# Editing a nanobody against the actinorhodin acyl carrier protein

The target is the actinorhodin polyketide synthase acyl carrier protein from Actinomycetota.

Target sequence: MARFTVDDIRRILRECAGEPDSVDLDSDIGSVAFEDMGYDSLARLELAARIQQEFLVAIPDEKVEELKTPDDVVGYVTSRIPAA

Starting nanobody, numbered sequentially along the chain: QVQLQESGGGLVQAGGSLRLSCAASERTDSIRTMGWFRQGPGKEREFAAAITLFGDSTYYADSVKGRFTISRDNDKNTVYLQMNSLKPDDTAVYYCAAIPRYGGIRRRDESRYAYWGQGTQVTVSS

Predicted starting complex, target first:
Amino acid sequence: MARFTVDDIRRILRECAGEPDSVDLDSDIGSVAFEDMGYDSLARLELAARIQQEFLVAIPDEKVEELKTPDDVVGYVTSRIPAA
Amino acid sequence: QVQLQESGGGLVQAGGSLRLSCAASERTDSIRTMGWFRQGPGKEREFAAAITLFGDSTYYADSVKGRFTISRDNDKNTVYLQMNSLKPDDTAVYYCAAIPRYGGIRRRDESRYAYWGQGTQVTVSS
């Protein structure tokens, strides 16, 4: 399945930055800003790098700053996943 | 190996201000977060404040929020804790601590901090 969902974001963030203090990652986090979950710019850049590696979607560094929530990332990535 | 050195502690009257400094021996790119913990007489060490070195986000314990401000100087590998409106209950040894680059984002969790300073005493008299 060549879908990208919030579950992919949960998995990658756990791998590269770990569990947050203030938010349950298994909750409905789609509209929660990464900053409000405690993920710093290093975590967000690592997320973008892993998405490019796994899903072949480039996310320019300046665009990473604009994608503030998991829903923003899903929207950006799903519109750009290469066709099968 | 990161070494941390606190300075700026001392005796101050209630209502007064102090500024603590913490200098790191290594470049900030090997450190993800710098923070301050404190241990008052007869109390367990507790989180006070932290700042991320990737994006400058700040975090505070409820007991100090609005009175303490954490900041940093990238050029000097130094973090500051500005402490205003000090109370006798703020009397403690203040420890600077750091989370390494790969140590995660749980900034309130003492066990995530790999590097610790020796502490600086802050005493707030009535």

All structures and binding changes here are computational predictions, not measurements.

## F54M

The F54M variant was predicted to bind more weakly than the parent sequence. In the binder's CDR2, Phe54 had rested against the target's Leu42 and hydrogen-bonded through its backbone to Ser41. With methionine, the complex could not be modelled reliably, suggesting that a flexible chain is a poor substitute for the ring.

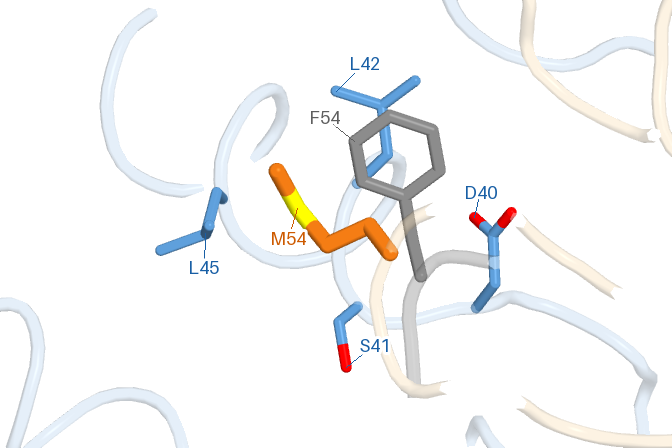
F54M near target Asp40, Ser41, Leu42 and Leu45, with the old side chain gray, the new one orange and target residues blue. In every panel, a dashed line is a polar contact in that particular model; only those that persist from model to model count as bonds in the text.

## S57Y

As for S57Y, the binder ended up with poorer predicted binding. Ser57 in CDR2 had only grazed the target's Glu35. The tyrosine variant had no dependable placement, so the contacts leave the decline unexplained.

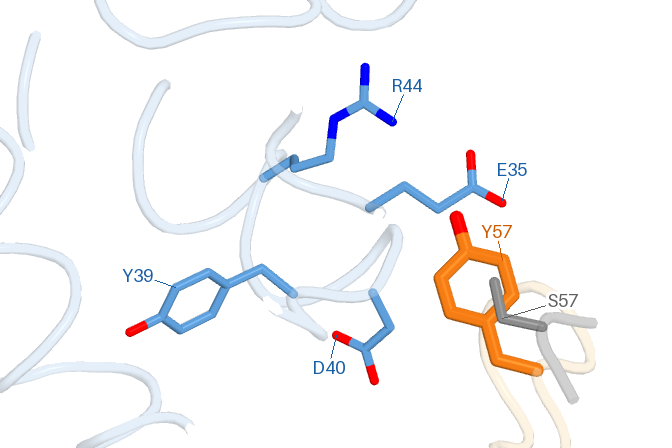
S57Y beside target Glu35, Tyr39, Asp40 and Arg44.

## G55H

For G55H, the computed result was weaker binding. Gly55 in CDR2 had sat at the edge of the target's Ser41, and histidine left the binding arrangement uncertain. The loop may need glycine's small size or backbone freedom.

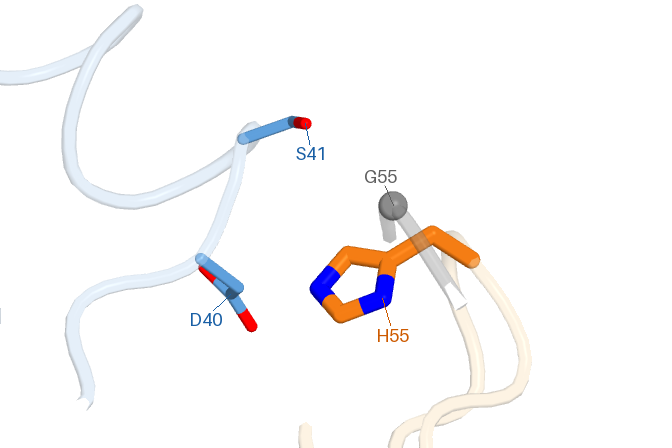
G55H near target Asp40 and Ser41.

## S57Y, R107H and D109T

With S57Y, R107H and D109T together, predicted recognition of the target was far better, and this variant became the parent sequence.

Tyr57 now lay against the target's Glu35, Tyr39 and Asp40 and hydrogen-bonded to Arg44. In CDR3, His107 gave up arginine's salt bridge to target Asp40, kept the hydrogen bonds to Asp21 and Gly38, and settled against Gly38. Thr109 hydrogen-bonded to target Asp21, where Asp109 had made no lasting contact. Removing a negative charge near that aspartate plausibly helped.

Elsewhere, the binder's Gly55 and Tyr59 gained hydrogen bonds to target Ser41 and Glu35, respectively, and Arg108 leaned on Asp21. Binder Arg101 loosened from Leu42, and Ile105 lost its backbone bond to Ala17. No single edit can take the credit, and since S57Y alone had hurt, its effect apparently depended on its company.

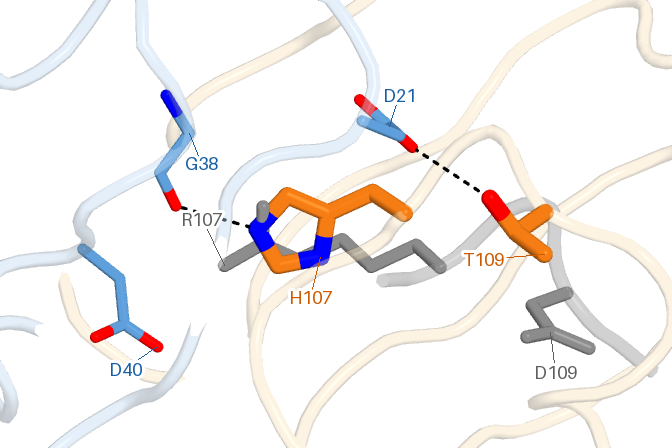
R107H and D109T with target Asp21, Gly38 and Asp40.

## T52V, R108G and S111E

The variant carrying T52V, R108G and S111E was predicted to be a much weaker binder than the parent sequence. Thr52 in CDR2 had touched the target's Asp40, Arg108 in CDR3 had held Asp21, and Ser111 had no steady partner. No trustworthy complex emerged. Trading a positive charge for a negative one may suit this acidic surface badly, but the edits cannot be separated.

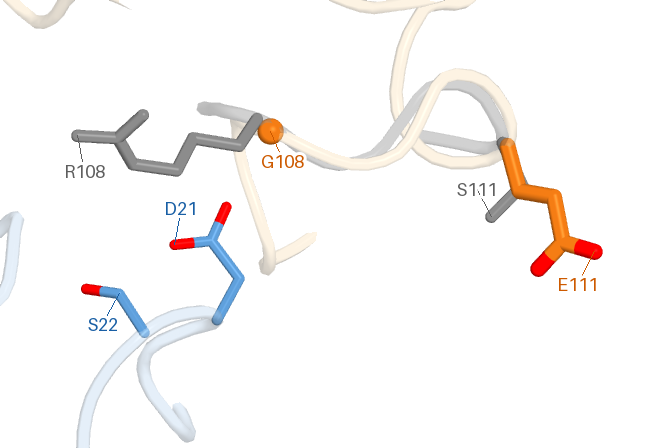
R108G and S111E, overlaid on the parent's pose, near target Asp21 and Ser22.

## I105L

I105L made the binder engage the target far worse in the prediction. Ile105 in CDR3 had nestled among the target's Ala17, Pro20, Gly38 and Tyr39, whereas leucine gave no convincing fit. The two side chains are similarly hydrophobic and differ in where they branch, so shape probably matters here.

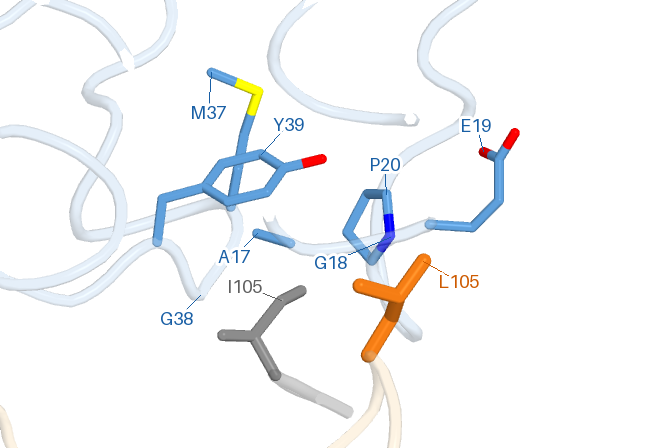
I105L, overlaid on the parent's pose, amid target Ala17, Pro20, Gly38 and Tyr39.

## F54L

Against the parent sequence, the F54L variant was expected to bind much more weakly. Phe54 had covered the target's Asp40 and Leu42 while its backbone bonded to Ser41. Leucine, like methionine, left the complex unresolved, hinting that hydrophobicity alone cannot replace the flat ring.

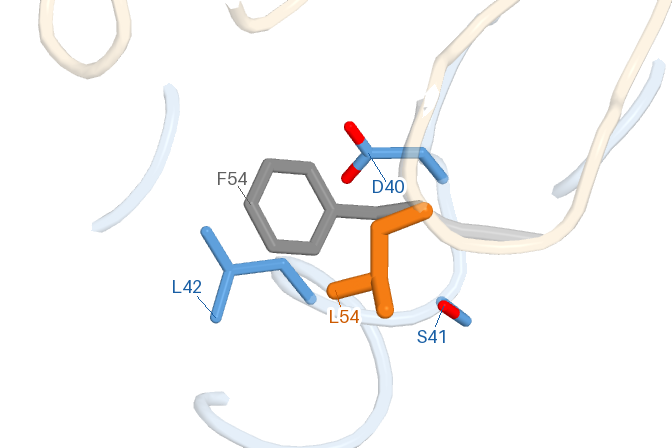
F54L, overlaid on the parent's pose, near target Asp40, Ser41 and Leu42.

## R106K

With R106K, the binder ended up with better predicted binding, and the edit was carried forward. Arg106 in CDR3 had hydrogen-bonded to the backbone of the target's Pro20 and touched Asp21. Lysine dropped that bond but lay along Glu19, Pro20 and Asp21. Its slimmer chain may follow this acidic loop more comfortably while keeping the positive charge.

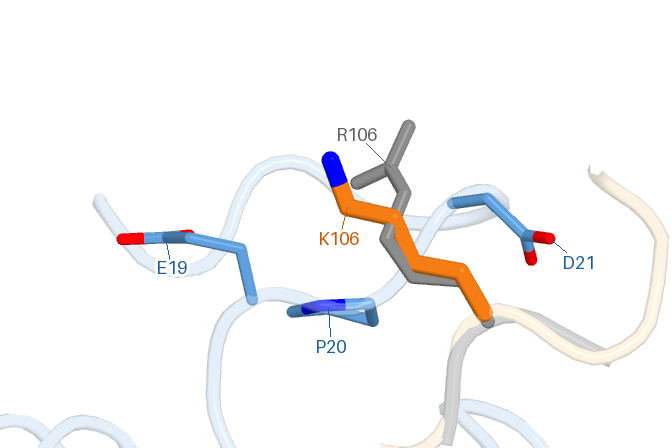
R106K alongside target Glu19, Pro20 and Asp21.

## Y57F

Computed binding for Y57F was essentially unaltered, and the parent sequence kept its tyrosine. Phenylalanine still touched the target's Glu35 and Asp40, but lost the Tyr39 contact and the hydrogen bond to Arg44. The bond from binder Gly55 to target Ser41 also went. The ring therefore seemed to matter more than its hydroxyl.

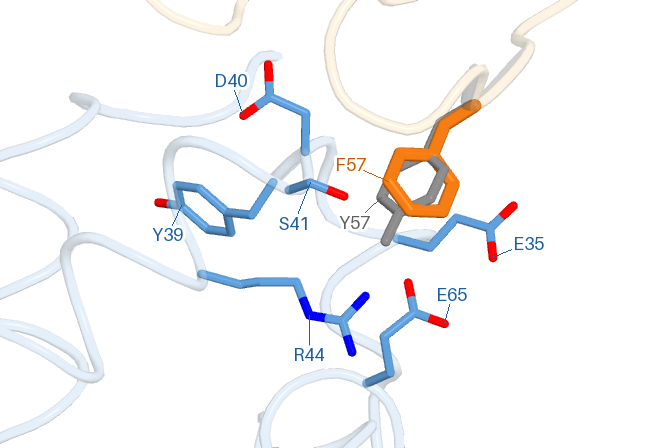
Y57F near target Glu35, Tyr39, Asp40 and Arg44.

## Y57R

In the Y57R variant, modelled recognition was far poorer. The ring that had spanned the target's Glu35, Tyr39 and Asp40 was gone, and no reliable arrangement replaced it. Arginine might seem a good match for those acids, but it would also bring a positive charge near the target's Arg44.

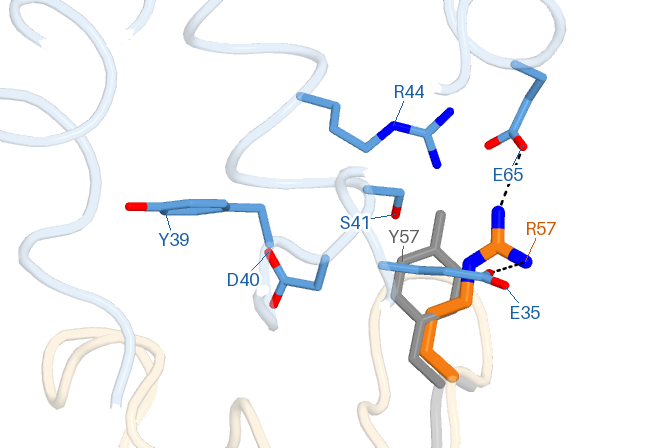
Y57R near target Glu35, Tyr39, Asp40 and Arg44.

## R108M

The R108M variant was predicted to be a far weaker binder than the parent sequence. Arg108 had pressed against the target's Asp21 and bonded to it through the backbone. Methionine only brushed that residue, and the binder's Thr109 lost its own backbone bond to Asp21. The positive charge may help hold this stretch of CDR3 in place.

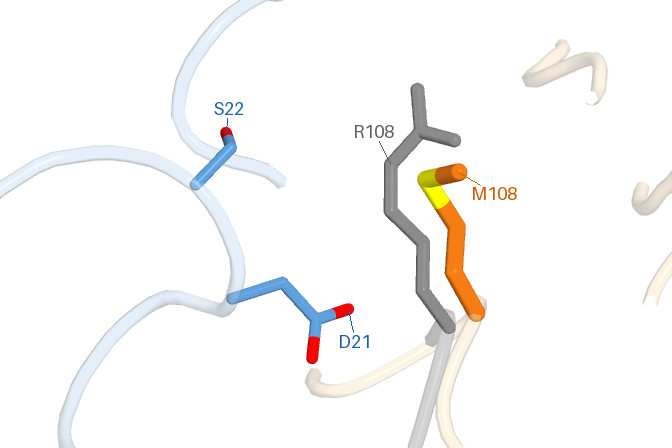
R108M beside target Asp21 and Ser22.

## R32N, F54P and R101V

Together, R32N, F54P and R101V made predicted binding much worse. Arg32 in CDR1 had formed a salt bridge with the target's Asp40, Phe54 had gripped Asp40 through Leu42, and Arg101 in CDR3 had skimmed Leu42. The variant could not be placed with confidence. Losing the charge, the ring or the backbone NH that proline lacks could each have contributed.

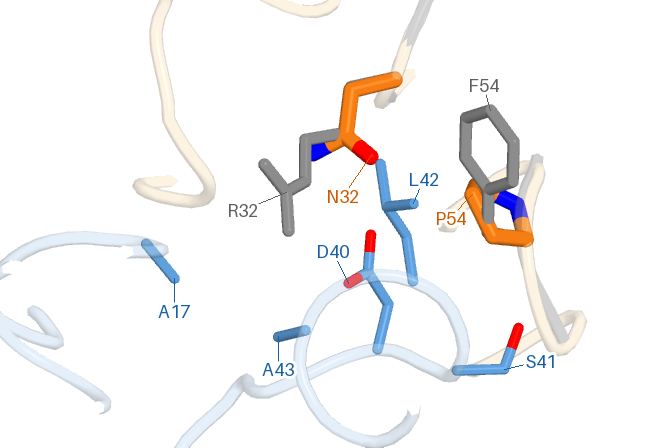
F54P and R32N, overlaid on the parent's pose, near target Asp40, Ser41 and Leu42.

## R32P, G55N and K106R

Compared with the parent sequence, the R32P, G55N and K106R variant bound far more weakly in the model. It removed the salt bridge to the target's Asp40, altered the glycine bonded to Ser41, and restored arginine beside Glu19 to Asp21. Its position on the target was uncertain. Arg106 had been tolerated earlier, so suspicion falls mainly on the other edits.

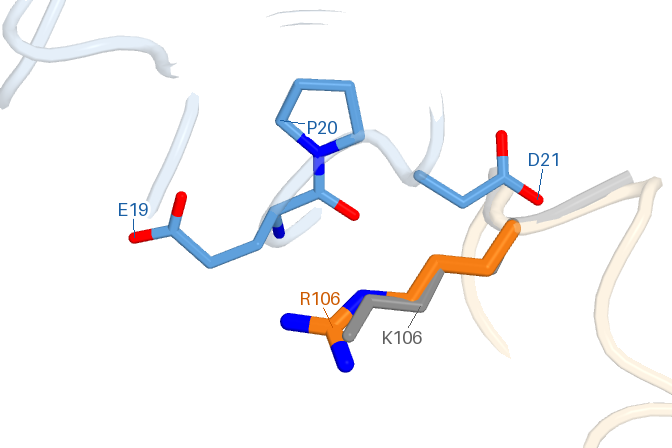
K106R, overlaid on the parent's pose, by target Glu19, Pro20 and Asp21.

## R32W

As for R32W, the binder ended up with far worse predicted binding. Bulky, neutral tryptophan could not reproduce Arg32's salt bridge to the target's Asp40, and no credible complex was found. This lone edit suggests that the charge pair matters, though crowding could also contribute.

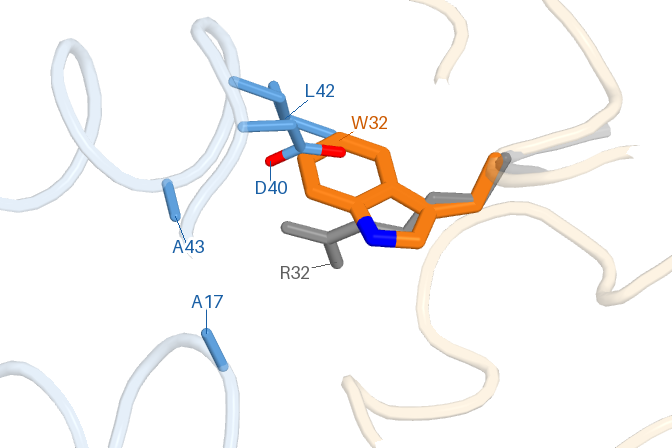
R32W, overlaid on the parent's pose, near target Ala17, Asp40, Leu42 and Ala43.

## R32L, F54Y and R108H

For R32L, F54Y and R108H, computed binding was much weaker. The edits replaced the arginines facing the target's Asp40 and Asp21 and added a hydroxyl to the ring beside Leu42, leaving no well-defined interface. With both arginines gone, the result says little about tyrosine at binder position 54.

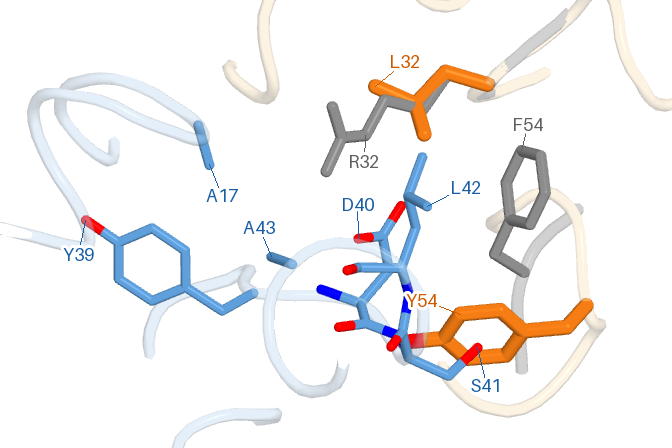
F54Y and R32L, overlaid on the parent's pose, near target Asp40, Ser41 and Leu42.

## Y57S

In the Y57S variant, predicted recognition was poorer. Serine touched and hydrogen-bonded to the target's Glu35 but no longer reached Tyr39, Asp40 or Arg44. The binder's Phe54 also lost contact with target Asp40, and Ile105 with Gly38. In this background, a ring at position 57 appeared to help seat both loops.

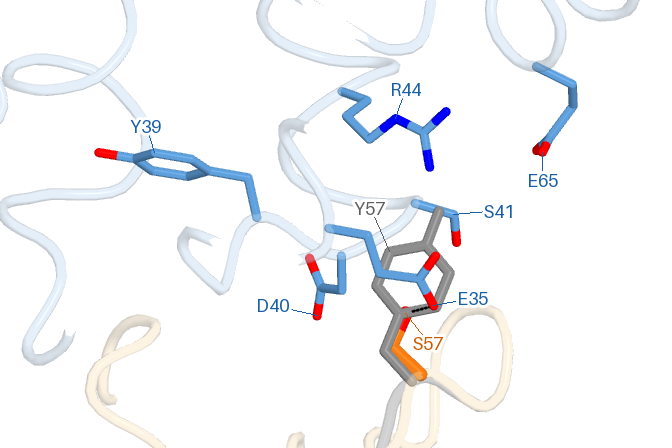
Y57S near target Glu35, Tyr39, Asp40 and Arg44.

## F54L, K106R and R108G

The variant with F54L, K106R and R108G was expected to be a much weaker binder than the parent sequence. It lacked the ring on the target's Leu42, the lysine along Glu19 to Asp21 and the arginine against Asp21, and its placement was unreliable. F54L alone had already been very costly, so the others' share is unclear.

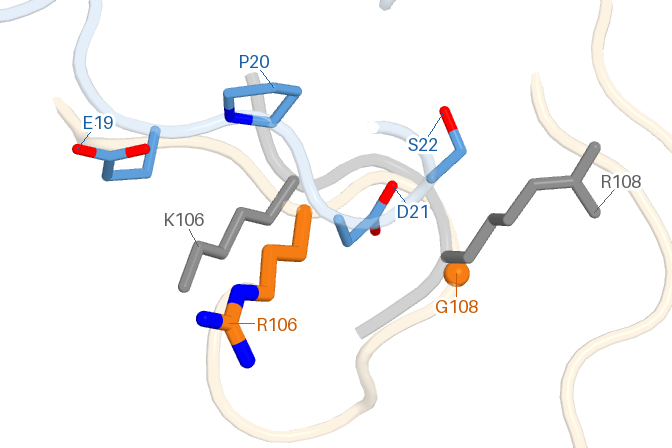
K106R and R108G, overlaid on the parent's pose, along target Glu19, Pro20, Asp21 and Ser22.

## R101L

R101L made the binder engage the target better in the prediction, and the edit was kept. Both arginine and leucine at this CDR3 position made only glancing contact with the target's Leu42. A nonpolar neighbour may suit that residue, but the contacts do not explain the gain.

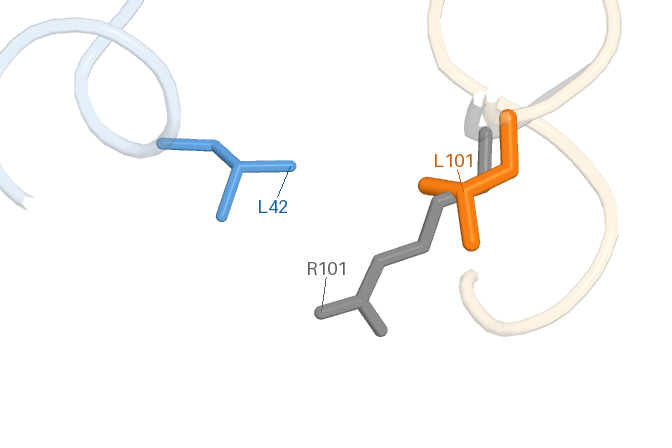
R101L near target Leu42.

## What this target wants from a binder

The best design carried S57Y, R101L, R106K, R107H and D109T. It had a confidently modelled interface and was predicted to bind far better than the starting nanobody.

Final sequence: QVQLQESGGGLVQAGGSLRLSCAASERTDSIRTMGWFRQGPGKEREFAAAITLFGDYTYYADSVKGRFTISRDNDKNTVYLQMNSLKPDDTAVYYCAAIPLYGGIKHRTESRYAYWGQGTQVTVSS

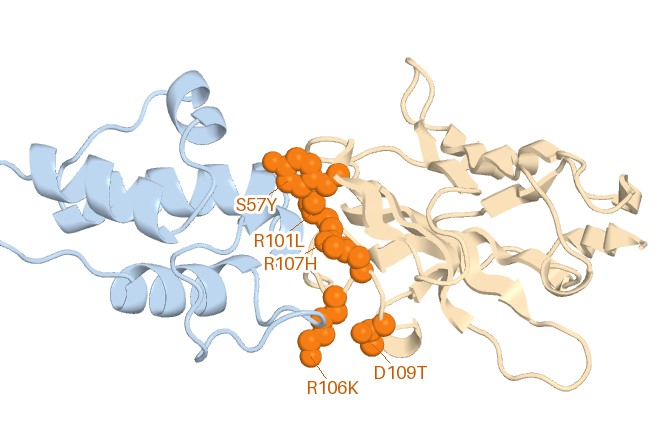
The whole final complex, with the target pale blue, the binder pale orange and side chains that differ from the start as orange spheres.

Around the target's Asp40 to Leu42, the predictions favor a binder with Arg32 for the salt bridge, phenylalanine at 54 and glycine at 55. They also favor an aromatic ring at binder position 57, either tyrosine or phenylalanine, against target Glu35 and Asp40.

In CDR3, they favor isoleucine at 105 between the target's Ala17, Pro20, Gly38 and Tyr39, with Lys106 and Arg108 along the acidic loop around Asp21. His107 and Thr109 also hydrogen-bond to that aspartate, though their benefit appeared only together with Tyr57. Leucine is preferred to arginine at 101.

The predictions argue against giving up the binder's charges at 32 and 108, replacing the ring at 54 with leucine or methionine, or putting arginine or serine at 57. Even a swap as mild as isoleucine to leucine at 105 carried a large predicted cost.